Engineer: What is the target, and where is the site?

Analyst: It is a WD40 repeat domain-containing protein from Caulobacteraceae, possibly a single domain of it. The site combines strands and loops, with aromatic and charged side chains among several glycines.

Engineer: The target sequence is: YKWGGSHTAVAWSPDGAFLITARQDNQLHGWRLTDVRDMRMGGYPSKIRNLAFLSKGQLLATPGAQGAVLWPFVGANGPMGREATEIGFDQSAMVALVAARPAHGRLVAGLDDGRVWVADPTAQGLDFVRADKGAAITALALSPDGRQVAWADEDGEAAVAEVGQ

The starting binder is a nanobody: QVQLVESGGGLVQAGGSLRLSCAASGRTSILNAYAWFRQAPGKEREFVAAVTWSGSKEYADSVKGRFTISRDNAKNTVFLQMNSLKPEDTAVYYCAAGVPRFMSVDEDTYAYWGQGTQVTVSS

Co-folded model of the target and the binder:
Amino acid sequence: YKWGGSHTAVAWSPDGAFLITARQDNQLHGWRLTDVRDMRMGGYPSKIRNLAFLSKGQLLATPGAQGAVLWPFVGANGPMGREATEIGFDQSAMVALVAARPAHGRLVAGLDDGRVWVADPTAQGLDFVRADKGAAITALALSPDGRQVAWADEDGEAAVAEVGQ
Amino acid sequence: QVQLVESGGGLVQAGGSLRLSCAASGRTSILNAYAWFRQAPGKEREFVAAVTWSGSKEYADSVKGRFTISRDNAKNTVFLQMNSLKPEDTAVYYCAAGVPRFMSVDEDTYAYWGQGTQVTVSS
Repeated sequence: YKWGGSHTAVAWSPDGAFLITARQDNQLHGWRLTDVRDMRMGGYPSKIRNLAFLSKGQLLATPGAQGAVLWPFVGANGPMGREATEIGFDQSAMVALVAARPAHGRLVAGLDDGRVWVADPTAQGLDFVRADKGAAITALALSPDGRQVAWADEDGEAAVAEVGQ
Repeated sequence: QVQLVESGGGLVQAGGSLRLSCAASGRTSILNAYAWFRQAPGKEREFVAAVTWSGSKEYADSVKGRFTISRDNAKNTVFLQMNSLKPEDTAVYYCAAGVPRFMSVDEDTYAYWGQGTQVTVSS
């Protein structure tokens, strides 16, 4: 598959039914692959640097906003005709990166003020694994079993933390 | 209790320009996205352009480079500047507005619609 434009990220849905791209103009552009019907999803105030599916492919998480943005990927139409939700909204910072595993319901966000939080989108509240503000997060990953978070920041610091309670 | 009223339609020769306006009134503070759609005779309504709460803009491929969407938040007004008009741009143009900050550009996501304004492009 080939398409035009400048892109910052690409991901398959875990079931292979959708292909989603993030564009430099702060929008998602995707396709349902059974009929190659395209879809566009927007509202982002900043760059979408990466994409992460979670909850068995039922949710797509993205950065690019003051919270993590969650798109529903349920049913034959996925996000078509639907809205996203925002979790962890904080008007003082942007989510720079997200991390998740498709098999798990755990979402990690790395912020441009250096904080890192973990959440379950079906529950209330955030758990900060890096609560102090500092250098912006530039890399973020969740371990395959979902129990550890790794990050790096603009100061060149890198760390791993257990995802607790 | 949102009302959208389009204006600025009319007859224009091919290659000409028109500027459509859409004035929103009522509970406009809940609106986060605006779009223009159009419907030619005998055809389904199609997406033309959208602008979101963050200022991001989307265009249908058929109008990209010729049409520009913009908004004036102080006046609750959305504009569609249409340049280099072609006979195939002839349609009723509808203003639409949506509540969600993050939404697809499909017409089903827009809760409020205007009555439409006719644009006719003669050759």

Analyst: Numbering is sequential along each chain, not by an antibody scheme. All structures and effects on binding here are computed, not measured. Each mutant is compared with the template, the best design so far.

Engineer: What does S54A+F102V do to the nanobody?

Analyst: Predicted affinity decreases, and no reliable pose emerges. In CDR2, S54 hydrogen-bonds to the backbone of target G43 and Y44. In CDR3, F102 nestles among target Y44, V69, W71 and A84. Alanine lacks the hydroxyl and valine fills less space, so either could be responsible.

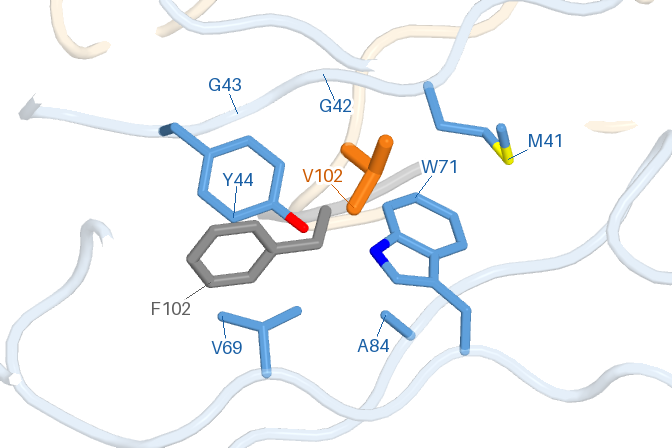
F102V overlaid on the template's pose near target Y44, V69 and W71, with the old side chain gray, the new orange and the target blue. Dashes in these pictures mark polar contacts in a single prediction; the description keeps to bonds found in a majority of the models.

Engineer: And K57N+D106L?

Analyst: Predicted binding is weaker, with the pose uncertain. K57 only grazes target Q27, but D106 hydrogen-bonds to the backbone of target G81, which a leucine side chain cannot do.

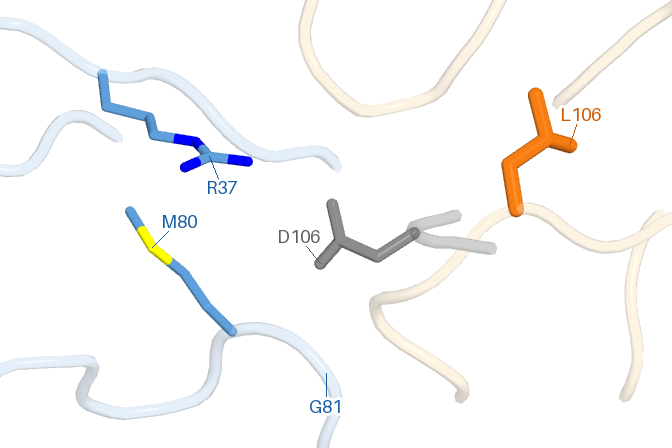
D106L beside target R37, M80 and G81.

Engineer: How about T52Y+S54G+F102M?

Analyst: It is predicted to be damaging and cannot be placed reliably. Tyrosine may crowd target G43, where T52 rests, while S54's hydroxyl and F102's ring are both removed.

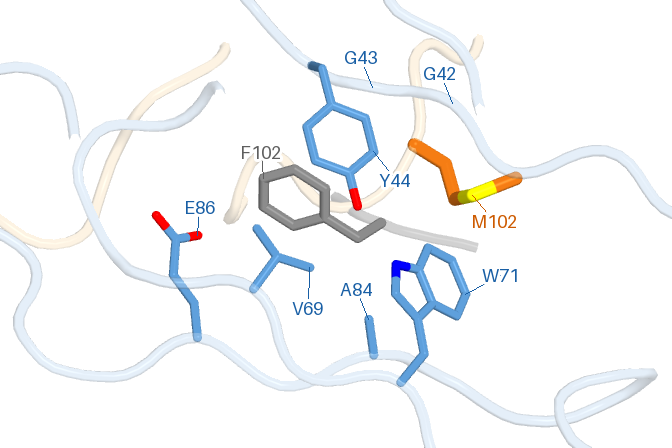
F102M among target Y44, V69, W71 and A84.

Engineer: What about W53R+M103L+S104M+V105L?

Analyst: It is predicted to destabilize the complex, leaving the pose unresolved. In the template, W53 lies against target P45, and binder residues 103 to 105 pair their backbone with target G42, R82 and R40. Side-chain swaps can preserve such bonds, so the cause is unclear.

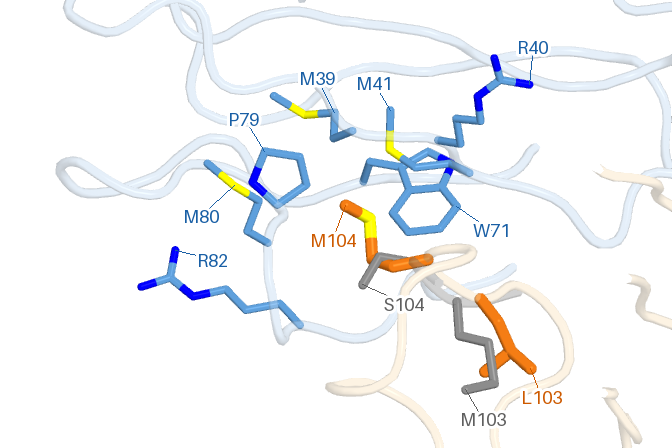
S104M and M103L near target M41, W71, P79 and R82.

Engineer: What happens with F102I+T109R?

Analyst: Predicted affinity falls, without a dependable pose. Isoleucine may fit F102's pocket poorly, and arginine brings positive charge to where T109 meets target G81 and R82.

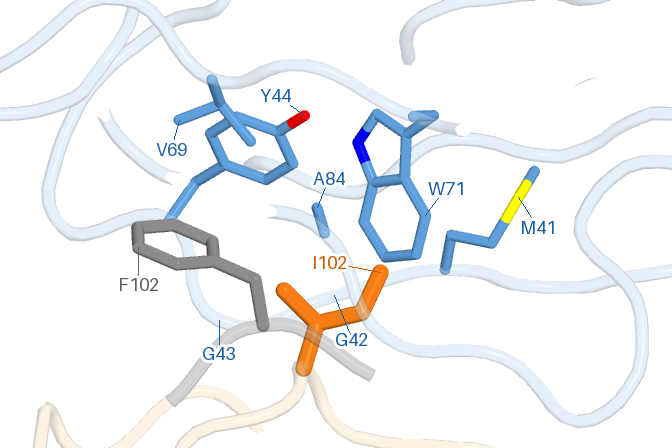
F102I overlaid on the template's pose near target Y44, V69 and W71.

Engineer: And E58D+P100S+S104V?

Analyst: Predicted affinity increases, making this the template. D58 keeps the salt bridge to target R40 but loses the hydrogen bond to Q27, and S100 adds one to target E83. V104 retains its backbone pairing with target R82 and trades a hydrogen bond to G81 for contact with W71, P79 and M80. That nonpolar patch plausibly suits valine, though the credit is shared.

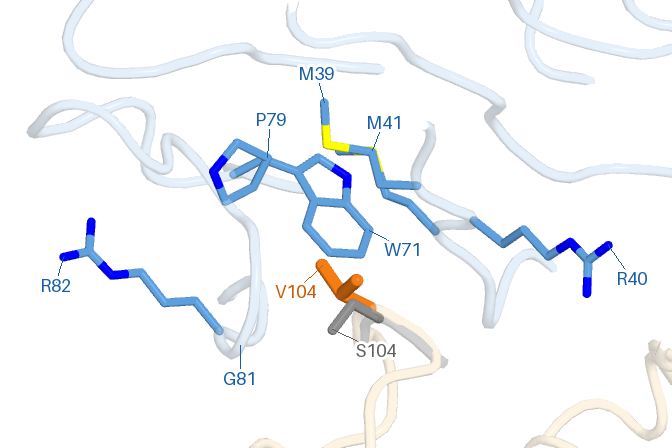
S104V beside target W71, P79, G81 and R82.

Engineer: What does S56D+M103L give?

Analyst: Predicted binding is much weaker, and the pose is in doubt. S56 hydrogen-bonds to the backbone of target Y44, and a charged aspartate may be a poor substitute. M103 bonds to target G42 through its backbone, which leucine could also do.

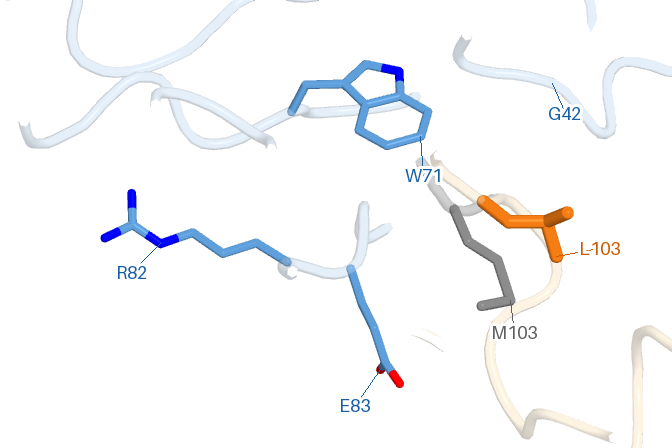
M103L near target G42, W71, R82 and E83.

Engineer: How does M103L+V105L+D106E+D108E fare?

Analyst: This is predicted to stabilize the complex and becomes the template. The leucines preserve the backbone bonds to target G42 and R40, and E108 only brushes target G81. The longer E106 reaches target R37 for a salt bridge and hydrogen-bonds to G81, a plausible source of the gain. Framework D61 also regains a salt bridge with target R40. M103L, then, can be accommodated.

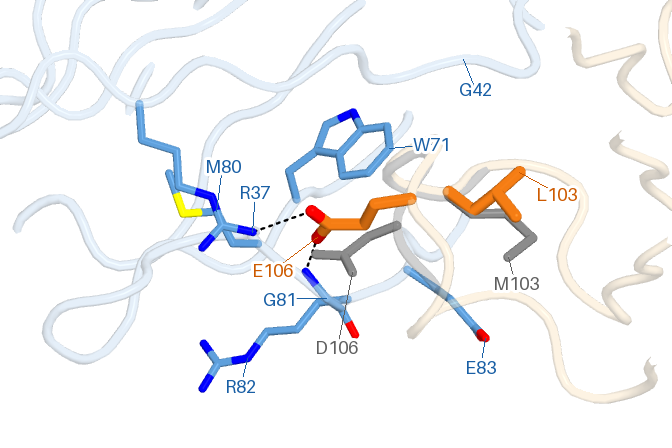
M103L and D106E with target R37, G42, G81 and E83.

Engineer: What about S54L+S56G+R101Q?

Analyst: Predicted affinity drops sharply, with no trustworthy pose. Leucine removes the hydroxyl that bonds S54 to the backbone of target Y44. S56 and R101 make only glancing contact, although glutamine gives up a positive charge near target E86.

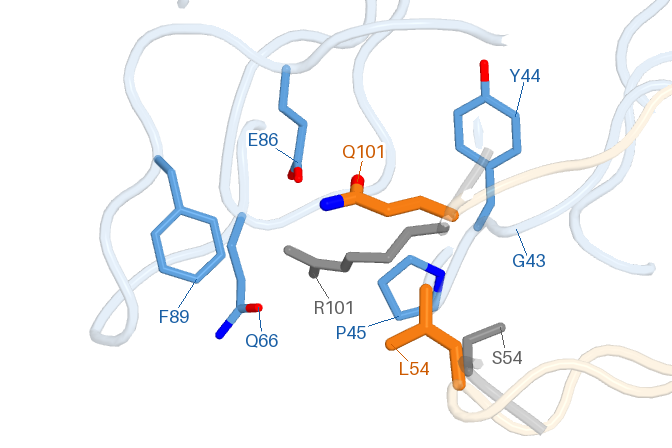
S54L and R101Q overlaid on the template's pose near target Y44, P45 and E86.

Engineer: And S56N+Y59N+R101H+L103F?

Analyst: It is predicted to be severely damaging, and its placement is uncertain. S56, Y59 and R101 hardly engage the target, so their contacts explain little. A ring at binder position 103 might disturb the backbone bond to target G42.

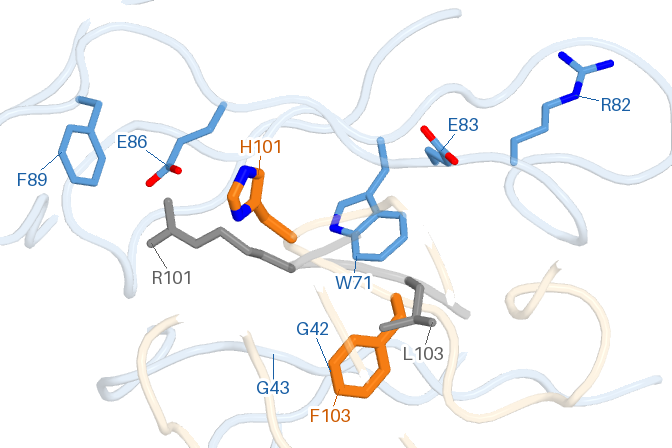
L103F and R101H near target G42, E83, E86 and F89.

Engineer: What follows from D58N+L103Y+A111D?

Analyst: Predicted binding is far weaker, with no settled pose. Neutral asparagine cannot keep D58's salt bridge to target R40, and tyrosine adds bulk near target G42. A111 has no stable contact to lose.

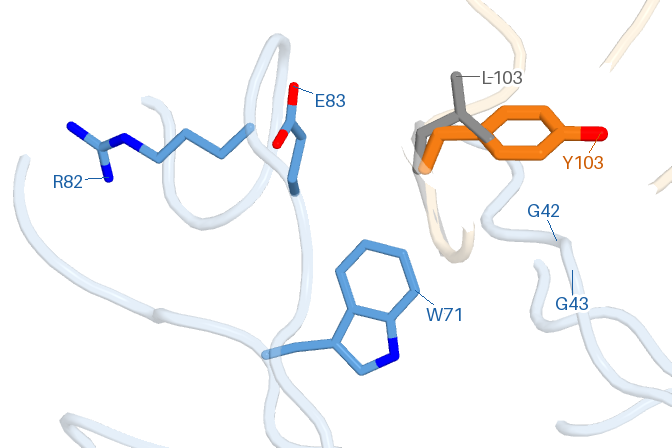
L103Y near target G42, W71, R82 and E83.

Engineer: How about S54R+D58E+S100D+L103F?

Analyst: It is predicted to destabilize the complex greatly and yields no reliable pose. The starting design already has E58, so the other mutations look more suspect. S54 loses its hydroxyl, D100 could repel target E83, and position 103 again carries a ring.

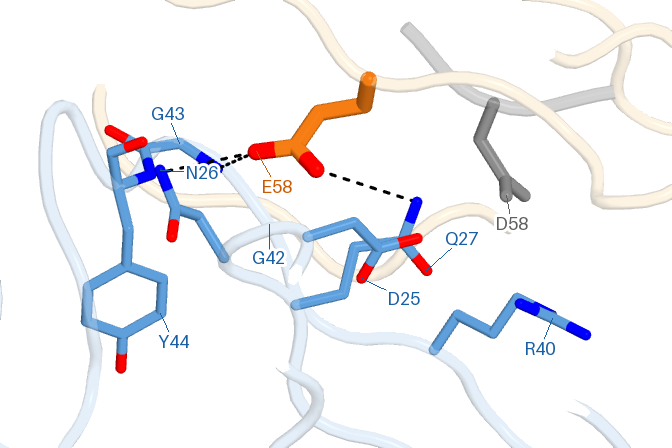
D58E near target Q27, R40 and G43.

Engineer: And D58Y+S100R+R101S+V104I?

Analyst: Predicted affinity decreases steeply, and the pose is unresolved. Tyrosine removes the acid facing target R40, serine removes the charge near target E86, and larger side chains arrive beside target E83 and P79. Their effects cannot be separated.

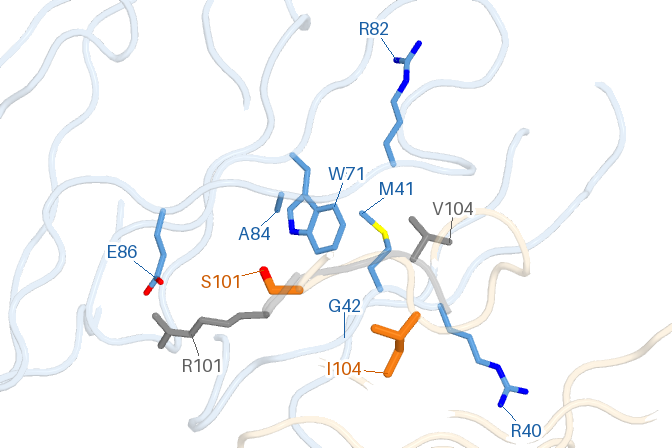
R101S and V104I overlaid on the template's pose near target W71, R82 and E86.

Engineer: What does L31I+S56D do?

Analyst: Predicted binding is weaker. Position 31, in CDR1, has no lasting target contact either way. S56 skims target G43 and Y44, and D56 skims N26 and Y44, which explains little. Both mutants carrying S56D do poorly, casting suspicion on it.

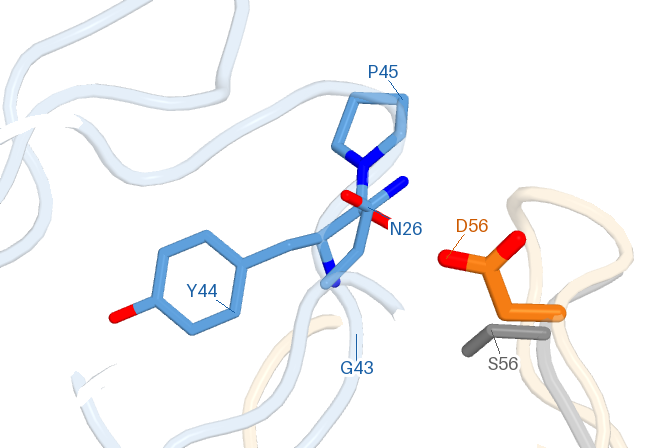
S56D near target N26, G43, Y44 and P45.

Engineer: What about Y34M+Y110F?

Analyst: It is predicted to be advantageous and is the new template. Neither position touches the target consistently, before or after, yet CDR2's contacts shift. W53 leaves target G43 and P45 for F89, while D58 gains contact with target G42 and a hydrogen bond to G43's backbone. The effect may be indirect, through how the loops are supported.

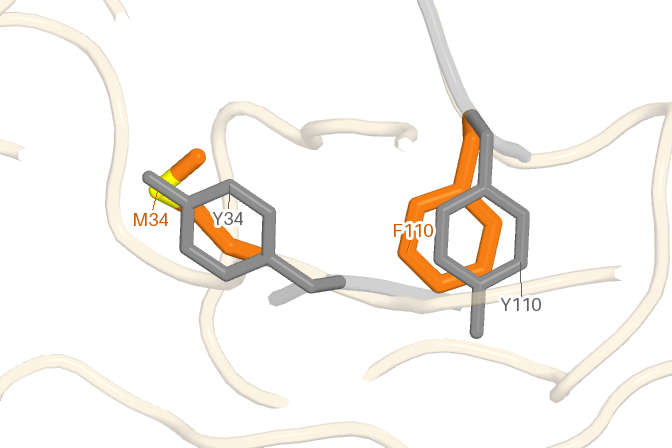
Y34M and Y110F, with no target residue close enough to draw.

Engineer: And S56Y+V104I?

Analyst: Predicted affinity is far lower, so the template stays. Y56 presses against target G42 and G43, while T52, W53 and D58 lose their packing with target G43, F89 and G42, respectively. I104 still touches target W71 and P79 but loses the backbone bond to R82. Added bulk may displace both loops.

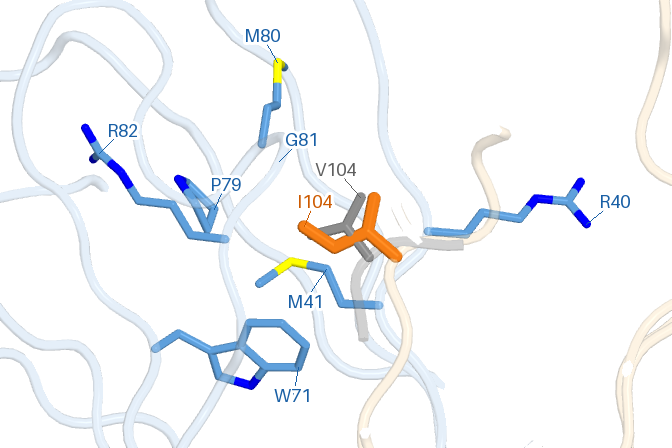
V104I beside target W71, P79 and R82.

Engineer: Which design is best overall?

Analyst: The one carrying Y34M+E58D+P100S+M103L+S104V+V105L+D106E+D108E+Y110F. Its predicted binding is far stronger than the starting design's, and its interface is modelled with confidence: QVQLVESGGGLVQAGGSLRLSCAASGRTSILNAMAWFRQAPGKEREFVAAVTWSGSKDYADSVKGRFTISRDNAKNTVFLQMNSLKPEDTAVYYCAAGVSRFLVLEEETFAYWGQGTQVTVSS

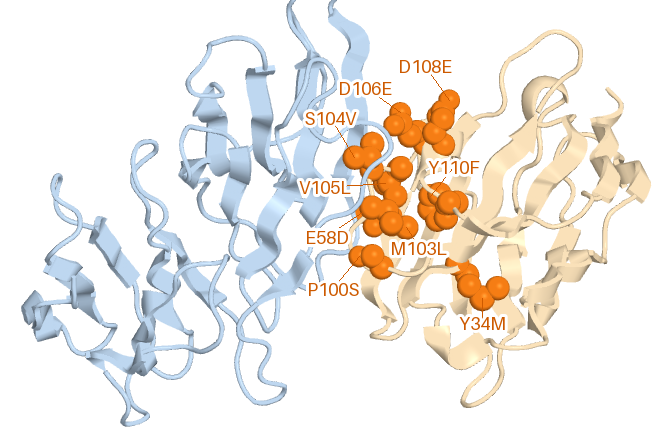
The final complex, with the target pale blue, the binder pale orange and side chains that differ from the start as orange spheres.

Engineer: What does this target want from a binder?

Analyst: The predictions favor a CDR3 that pairs its backbone with target R40, G42, R82 and A84. Within it, they favor phenylalanine at 102 against target Y44, V69 and W71, valine at 104 against target W71 and P79, and leucines at 103 and 105.

Around that core, they favor complementary charges: binder E106 with target R37, binder D61 with target R23 and R40, and binder R101 with target E86. Binder D58 ends up hydrogen-bonding to target Q27 and G43, and binder W53 rests on target F89. Away from the interface, they favor M34 and F110 together.

On the binder, they disfavor replacing F102, R101 or the serines at 54 and 56, removing the acid at 58, placing a ring at 103 or enlarging V104. Every mutant combines several mutations, so these preferences are inferred rather than isolated.